# A nanobody against a bifidobacterial XRE regulator

A leucine, flanked by a glycine and a histidine, offers its hydrophobic side chain from a helix of the XRE family transcriptional regulator of Bifidobacterium pseudolongum. This protein is the target, and the binder is a nanobody. Every structure and binding effect described here is computed, and none is an experimental measurement.

Target sequence: MSKPTQLSETEKGVRDFIRAQMGLHGENGFSLSKKTGRSYTYTRERVEGLRAWTIADVDTLSALWGIPVLEFFSQAVKLR

Starting nanobody: EVQLVESGGGLVQTGGSLRLSCTASGSTLRIGGAGWYRQVPGTQYELVAGISEEGTINYEDSVKGRFTISRDNAKNTLYLQMNSLKPEDTGMYYCASQRRGSYRISWGQGTQVTVSS

In silico complex, binder last:
């Protein structure tokens, strides 16, 4: 049963913050997948909100974009 | 302390057009990346259109060919030209920007776009 996972409110905030950063950096799912080293499918599912980004994913994106992890979550929570 | 002020929203009929504007203000006016986002209450935020500081533009698939993002750096203003509007484009539209060298996203307060059938 591969129904999309229901995201928690904080997980939705993380997704929305990542989408915001992608727009501001000119990234799409393909280009982001190349920069993170994850598959296109893995990345697309998380960008689209079908699955939640993990804490390890946040670590990777934090390093990619130069955003401290606590600031990452602080901004993500404001989007809930 | 950058403030973003949206304008240009309103009520329009299906097939109509609107032009949204977003003007940045504050003590230092440096624009890196910028974009337009929208939310229908009770739904997720979605990127409508973004432009990176290098000029790379991305559009959400549902708006490609109908919406055009642009900016005028001399006026610190971001635009969204919305043509061929549909009822599903109804929502609160927010501009966002991130100054070069900053990791903080500045968000505007939003401007309502309502497309009647």
């Amino acid at each position: 049963m591969s129904k999309p996972t229901q995201l928690s409110e904080t997980e939705k905030g993380v997704r929305d913050f990542i989408r915001a950063q992608m727009g501001l950096h000119g990234e799409n799912g393909f280009s982001l997948s190349k920069k993170t080293g994850r598959s296109y499918t893995y990345t697309r599912e998380r960008v689209e909100g079908l699955r939640a980004w993990t804490i390890a994913d946040v670590d990777t994106l934090s390093a990619l974009w130069g955003i401290p992890v606590l600031e990452f979550f602080s901004q993500a929570v404001k989007l809930r | 302390e950058v403030q973003l002020v949206e304008s240009g929203g309103g009520l329009v009929q299906t097939g109509g057009s609107l032009r949204l504007s977003c003007t940045a203000s504050g003590s230092t006016l440096r624009i890196g990346g910028a974009g337009w986002y929208r939310q229908v209450p009770g739904t997720q935020y979605e990127l409508v259109a973004g432009i990176s500081e290098e000029g790379t533009i991305n559009y959400e698939d549902s708006v490609k060919g109908r919406f055009t993002i642009s900016r005028d750096n001399a006026k610190n203003t971001l635009y969204l030209q919305m043509n061929s509007l549909k009822p599903e484009d109804t929502g609160m539209y927010y501009c966002a920007s991130q100054r070069r060298g900053s990791y903080r996203i500045s968000w505007g307060q939003g401007t309502q776009v309502t497309v009647s059938s």

Numbering runs sequentially along each chain, without an antibody scheme. At the start, the nanobody's framework lies against the target from Arg15 to Gly23, and CDR2 meets target His25 and Gly26. CDR3 reaches from that leucine, Leu24, to the target's Glu71 and Gln75. All mutations are in the nanobody, and each mutant is built on and compared with the running best, initially the starting design.

## CDR1 and CDR2 at the end of the helix

What does p.Thr56Asn/p.Asn58Gln do in CDR2? Computed binding stays about level, and the starting design remains the running best. Both original side chains rest on the target's Gly26, whereas Asn56 has no lasting contact and Gln58 only grazes target Gly26 and Glu27. The old packing may be worth little, or new hydrogen bonds from CDR3 may offset its loss.

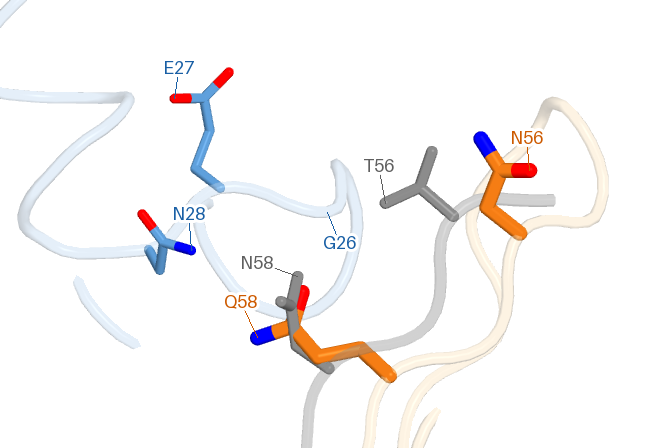
The mutations p.Thr56Asn/p.Asn58Gln, with old side chains in gray, new ones in orange and target Gly26, Glu27 and Asn28 in blue. In every panel, a dashed line is a polar contact in that particular model; only those that persist from model to model count as bonds in the text.

How does p.Gly33Leu fare in CDR1? This mutant is a far poorer predicted binder. The glycine just brushes the target's Leu24, and with leucine in its place the nanobody has no reliable modelled position. A branched hydrocarbon might seem a natural partner for Leu24, but its shape or lack of polarity apparently does not suit this spot.

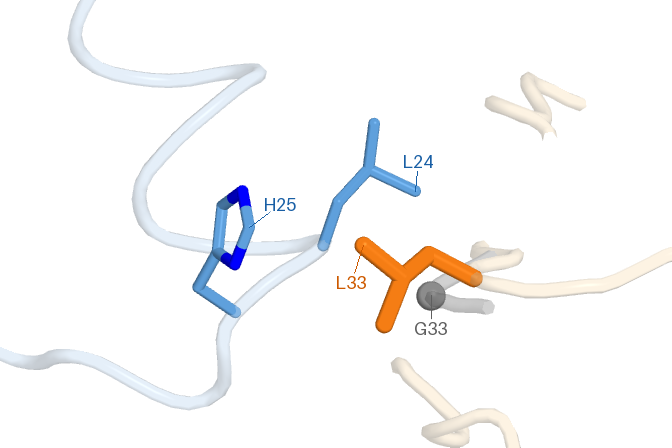
The mutation p.Gly33Leu beside target Leu24 and His25.

What happens with p.Gly50Asp/p.Asn58Ile, both in CDR2? Computed binding goes down sharply. Beforehand, Gly50 skims the target's Gly23 and Asn58 lies against its Gly26; afterwards, no trustworthy complex emerges. Burying a carboxylate against an uncharged surface could be costly, though the isoleucine may share the blame.

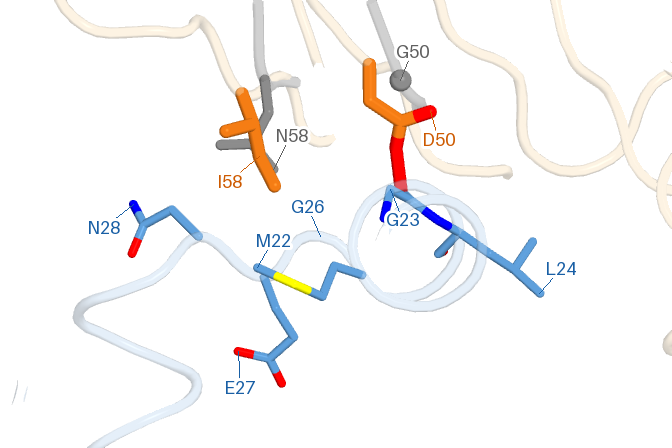
The pair p.Gly50Asp/p.Asn58Ile near target Gly23, Leu24 and Gly26.

And if CDR1 and CDR2 each trade a glycine, in p.Gly33Met/p.Gly50Gln? The mutant comes out far behind in the prediction. The glycines lightly touch target Leu24 and Gly23, respectively, while the mutant cannot be placed with confidence. Two long side chains may crowd the helix, but their effects cannot be separated.

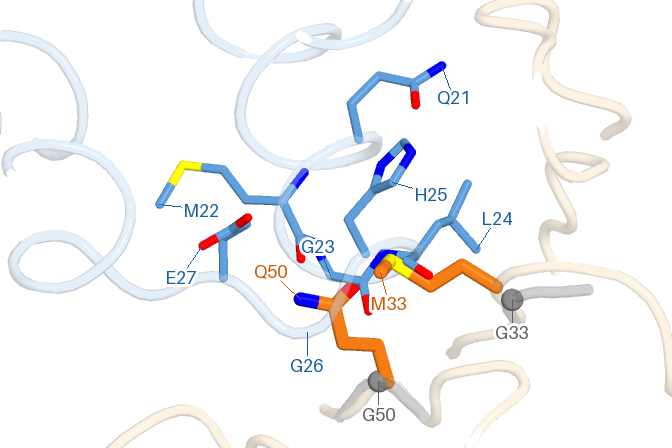
The mutant p.Gly33Met/p.Gly50Gln laid onto the earlier design's pose, with target Gly23, Leu24 and His25.

What comes of p.Gly33Asn? It is a better predicted binder and becomes the running best. Asn33 settles against the target's Leu24, which glycine hardly reaches, and the backbone of nanobody Tyr103 gains a hydrogen bond to target Gln21. CDR2 gives up some packing on target His25 and Gly26, and framework Gln44 loses its bond to target Arg19. Since the similarly sized leucine fares badly, the amide's polarity and flat shape probably matter.

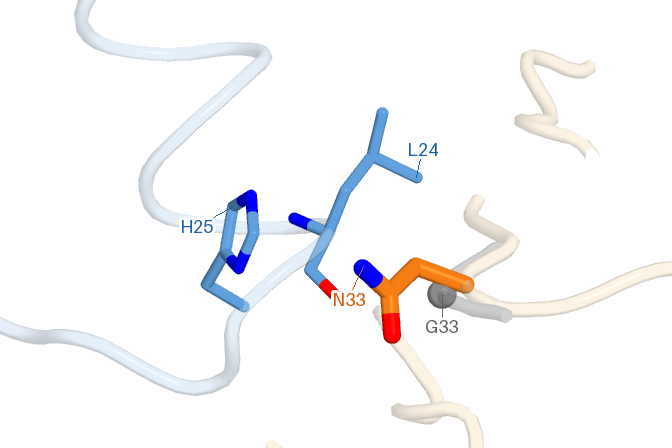
The mutation p.Gly33Asn next to target Leu24 and His25.

## CDR3 and its neighbours across the helices

What is the effect of p.Arg104Gln in CDR3? Computed binding goes down, so the arginine stays. Arg104 forms a salt bridge with the target's Glu71, whereas neutral glutamine simply leans on target Gln75. The charge pair seems to be worth more than the packing that replaces it.

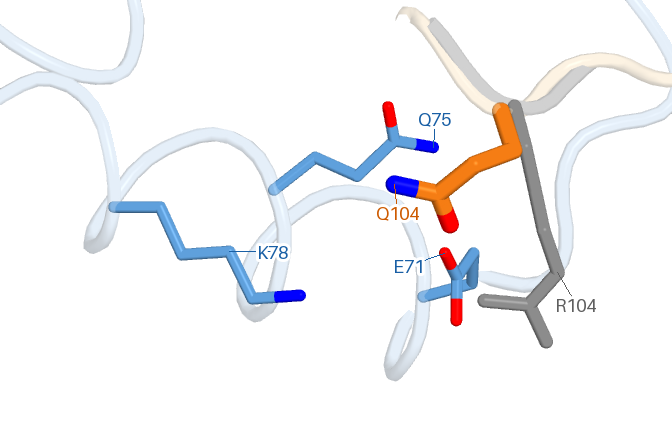
The mutation p.Arg104Gln among target Glu71, Gln75 and Lys78.

Where does p.Gly50Thr in CDR2 leave the design? It comes out ahead in the prediction, and Thr50 joins Asn33 in the running best. A glancing contact with target Gly23 gives way to packing against target Leu24, and nanobody Gln98 gains a hydrogen bond to target His25. Short and branched, threonine plausibly fills a small gap without pushing the helix away.

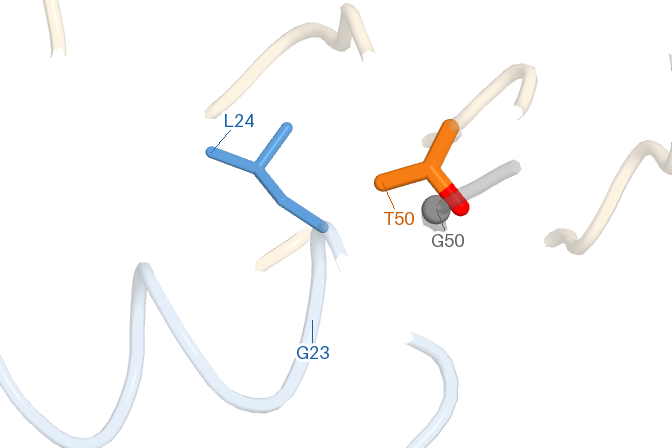
The mutation p.Gly50Thr facing target Gly23 and Leu24.

How does CDR3 respond to p.Gln98Arg? The result is a much poorer predicted binder. Gln98 hydrogen-bonds to the target's Gln21 and His25 while lying against its Leu24. Arginine touches Leu24 and His25 but makes neither bond, and nanobody Asn33, Tyr37 and Leu47 lose contacts too. Its length and charge may unsettle the whole patch.

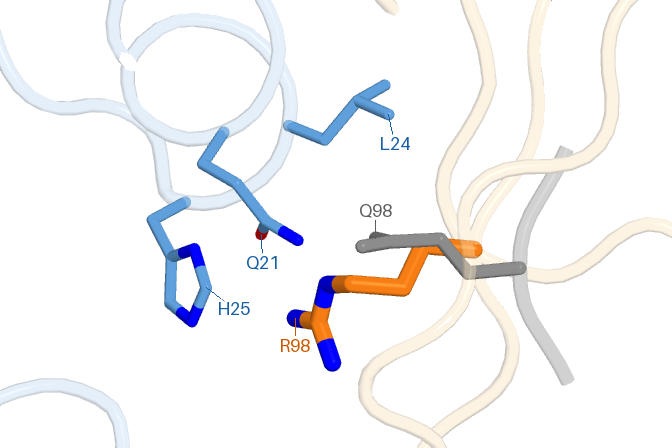
The mutation p.Gln98Arg with target Gln21, Leu24 and His25.

What about p.Gly35Asp in CDR1? Computed binding goes down steeply. Gly35 is only just in contact with the target's Leu24, and the aspartate mutant finds no dependable arrangement on the target. There may be little room for a side chain here, especially a charged one beside a leucine.

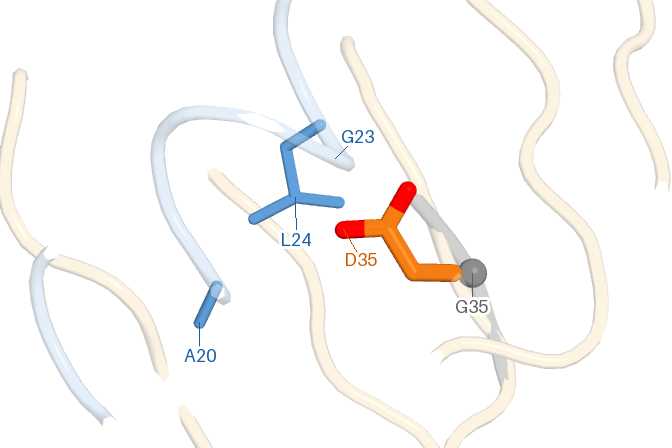
The mutant p.Gly35Asp overlaid on the earlier design's pose, near target Ala20, Gly23 and Leu24.

What does a swap of isomers, p.Ile105Leu, do in CDR3? It puts the design far behind in the prediction. Ile105 nestles among the target's Phe17, Ala20, Gln21 and Leu24. Leucine keeps Phe17, Leu24 and the backbone hydrogen bond to target Gln75, but lets go of Ala20 and Gln21. As the two are similarly hydrophobic, the position of the branch is the likely cause.

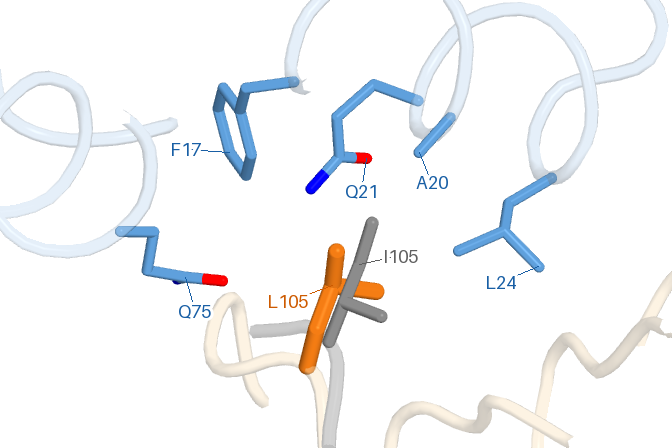
The mutation p.Ile105Leu amid target Phe17, Ala20, Gln21, Leu24 and Gln75.

How does a ring fare in CDR1, with p.Asn33Tyr? The mutant is a far poorer predicted binder. In the current running best, Asn33 touches the target's Leu24 and hydrogen-bonds to that residue's backbone and to target His25. With tyrosine the placement becomes uncertain, perhaps because the ring is too large to sit where the amide does.

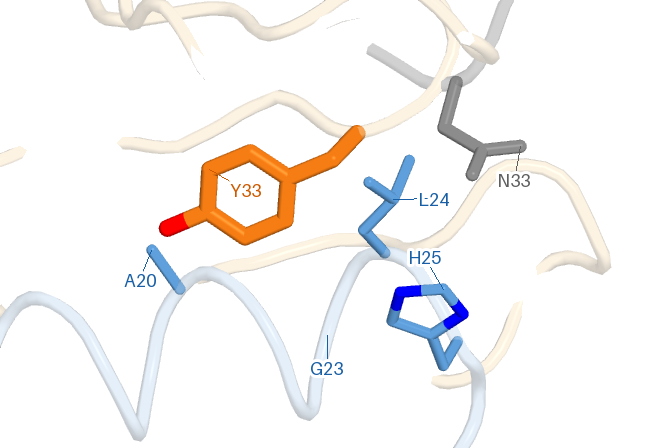
The mutation p.Asn33Tyr near target Ala20, Gly23, Leu24 and His25.

What follows from changing CDR2 and CDR3 with p.Thr50Tyr/p.Arg104Gln? Computed binding goes down a long way. Tyr50 spreads over target Gly23, Leu24 and Gly26, where threonine meets only Leu24, and Gln104 again forfeits the salt bridge to target Glu71. Nanobody Asn33 and Tyr37 also lose hydrogen bonds. The glutamine is unfavorable alone in an earlier mutant, so the tyrosine's share is unclear, but its wider contact does not rescue the pair.

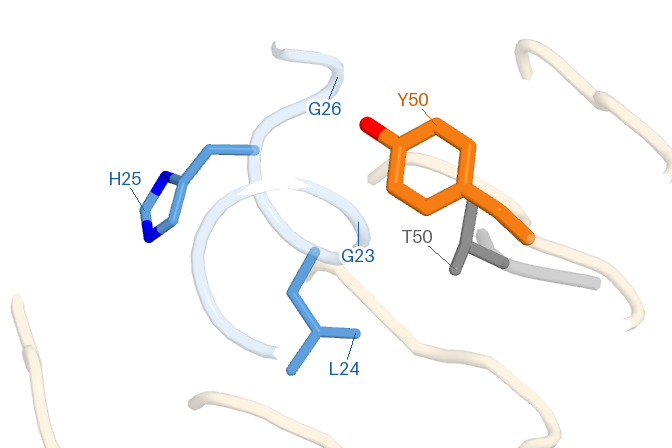
The mutation p.Thr50Tyr alongside target Gly23, Leu24, His25 and Gly26.

What if CDR3 carries p.Ile105Asn? The design comes out far behind in the prediction, with no convincing bound arrangement. Isoleucine covers the target's Phe17 and Leu24 with hydrocarbon. An amide there would presumably shed water without finding good hydrogen-bond partners in return.

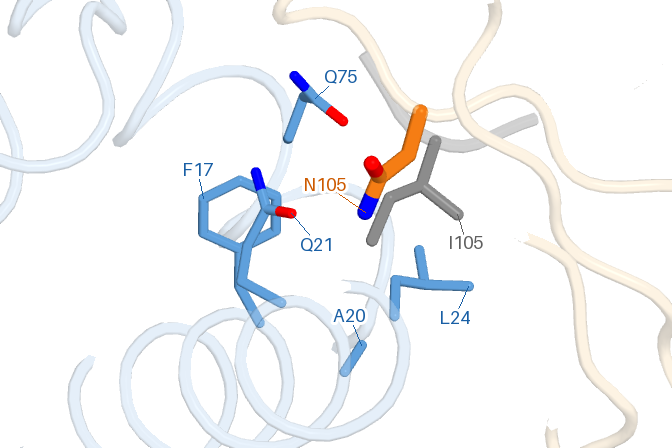
The mutation p.Ile105Asn with target Phe17, Ala20, Gln21 and Leu24.

How does p.Gly35Phe turn out in CDR1? It makes a much poorer predicted binder. Glycine's faint contact with target Leu24 gives way to a complex too uncertain to interpret. With both an acid and a hydrophobic ring disfavored here, lack of space is the simplest inference.

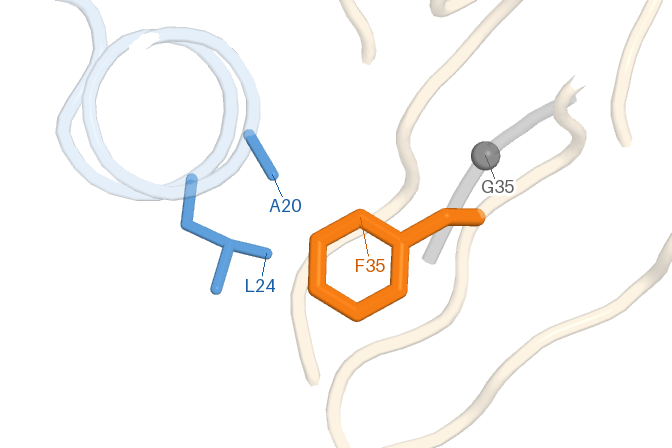
The mutation p.Gly35Phe beside target Ala20 and Leu24.

What does p.Ile105Trp bring to CDR3? Computed binding goes down heavily. Isoleucine fits between the target's Phe17 and Leu24, but the tryptophan mutant has no well-defined seat. The indole is largely hydrophobic, so its bulk is the more probable obstacle.

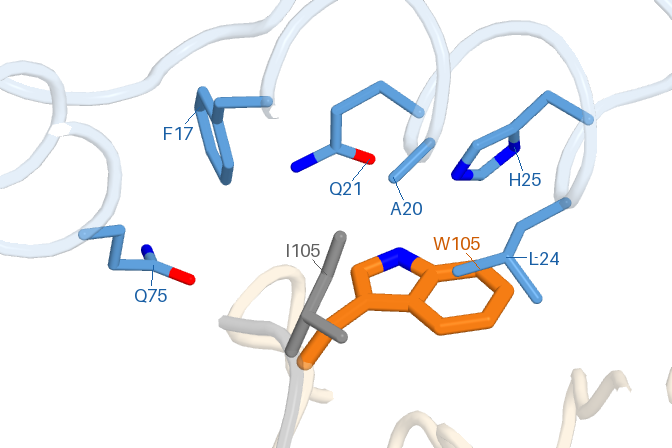
The mutant p.Ile105Trp superimposed on the earlier design's pose, with target Phe17, Gln21, Leu24 and His25.

And p.Ile105Arg at the same position? This is also a far poorer predicted binder. No credible complex takes the place of isoleucine's packing along the helix. A long, charged side chain is presumably hard to bury beside the target's Phe17, Ala20 and Leu24.

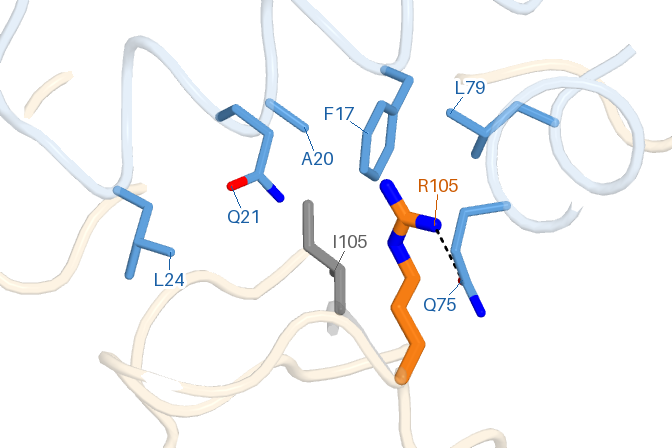
The mutation p.Ile105Arg among target Phe17, Ala20, Leu24, Gln75 and Leu79.

## Around the target's histidine and the nearby loop

What happens when CDR3 takes p.Gln98Leu/p.Tyr103Lys? Computed binding goes up, and both mutations enter the running best. Leu98 lies against target Leu24 and His25, giving up glutamine's hydrogen bonds to Gln21 and His25. Tyr103 contacts target Gln21, His25, Trp65 and Ile67, whereas Lys103 rests on target Pro68 and bonds through its backbone to target Gln75.

Nanobody Asn33 and Tyr37 lose some contacts along the way. Hydrophobic cover for the target's Leu24 may help, as may the new backbone bond, but neither mutation is tested alone and the credit belongs to the pair.

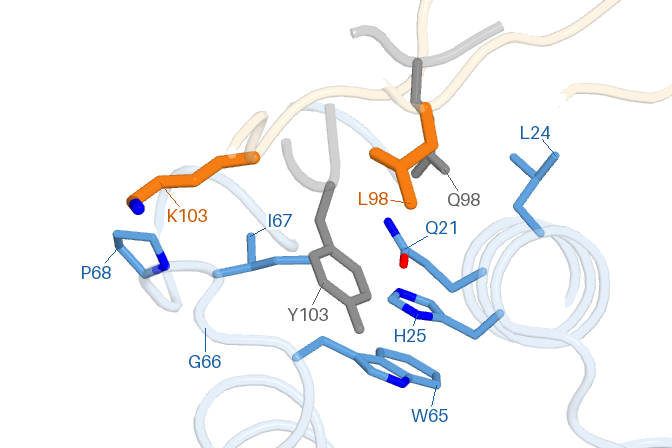
The pair p.Gln98Leu/p.Tyr103Lys with target Gln21, Leu24, His25, Trp65, Ile67 and Pro68.

What of the adjacent CDR3 mutation p.Arg99Phe? It comes out far behind in the prediction. Neither side chain keeps steady contact with the target, so direct contacts do not explain the result. Nanobody Lys103 shifts from target Pro68 to Gly66 and loses its backbone bond to target Gln75, which suggests that Arg99 helps set the shape of CDR3.

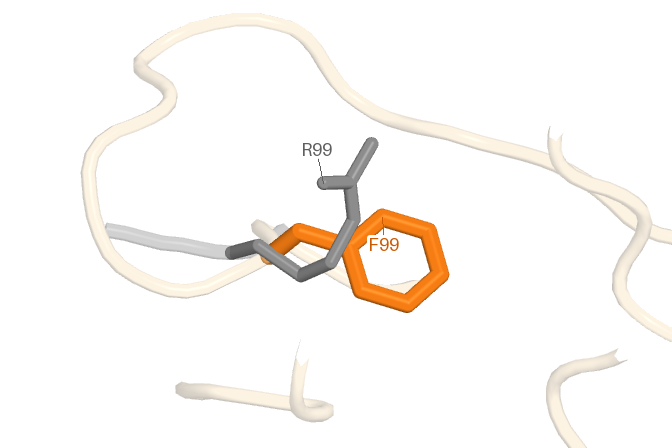
The mutation p.Arg99Phe, with no target residue near enough to be drawn.

How does p.Asn33Asp compare in CDR1? Computed binding goes down sharply. Asn33 hydrogen-bonds to the backbone of the target's Leu24, while aspartate scarcely reaches that residue. The two are nearly the same shape, so the likely explanation is that a carboxylate cannot donate a hydrogen bond to a backbone carbonyl and is costlier to remove from water.

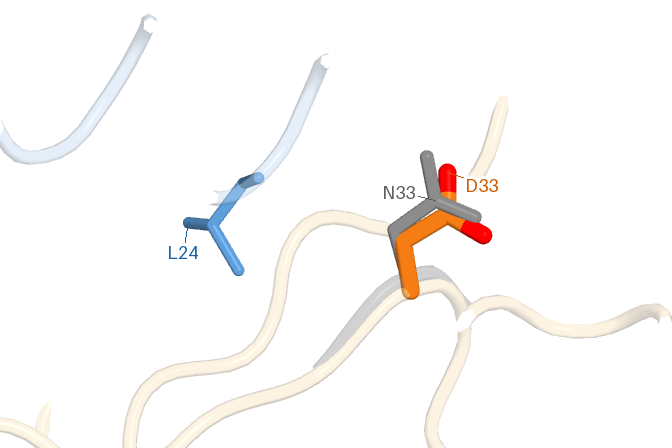
The mutation p.Asn33Asp next to target Leu24.

## The interface as a whole

The best design overall carries p.Gly33Asn/p.Gly50Thr/p.Gln98Leu/p.Tyr103Lys. It is a far better predicted binder than the starting nanobody, although confidence in its modelled interface is only moderate.

Final nanobody: EVQLVESGGGLVQTGGSLRLSCTASGSTLRIGNAGWYRQVPGTQYELVATISEEGTINYEDSVKGRFTISRDNAKNTLYLQMNSLKPEDTGMYYCASLRRGSKRISWGQGTQVTVSS

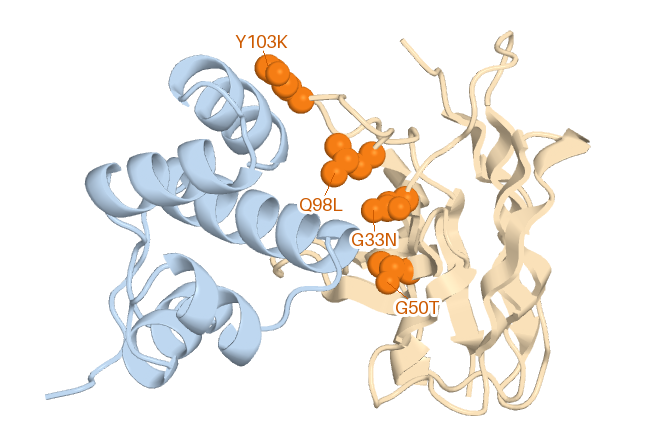
The whole final complex, with the target in pale blue, the nanobody in pale orange and the side chains that differ from the start as orange spheres.

The predictions favor a binder that fits closely around the target's Leu24 and the helix leading up to it. Nanobody Ile105 is central, meeting target Phe17, Ala20, Gln21 and Leu24, and even leucine is a poor substitute. Around it, they favor a small hydrogen-bond donor at position 33, glycine at 35 and a compact threonine at 50, which in the final design rests on target Gly23. Leu98 and Lys103 are favored as a pair.

On the target's other helix, the preferred arrangement has nanobody Arg104 paired with Glu71 and the CDR3 backbone bonded to Gln75. The framework completes the modelled interface, with Tyr37 and Trp107 on target Ala20, Gln44 on target Arg15, and Tyr45 on target Asp16 and Leu79, though no mutant tests these positions.

The predictions disfavor bulky or acidic side chains at nanobody positions 33 and 35, arginine at 98, loss of the positive charge at 104 and every replacement tried at 105. Larger or acidic residues at 50 look risky, although they appear only in double mutants. Keeping Arg99 is also favored over phenylalanine, even though it has no lasting contact with the target.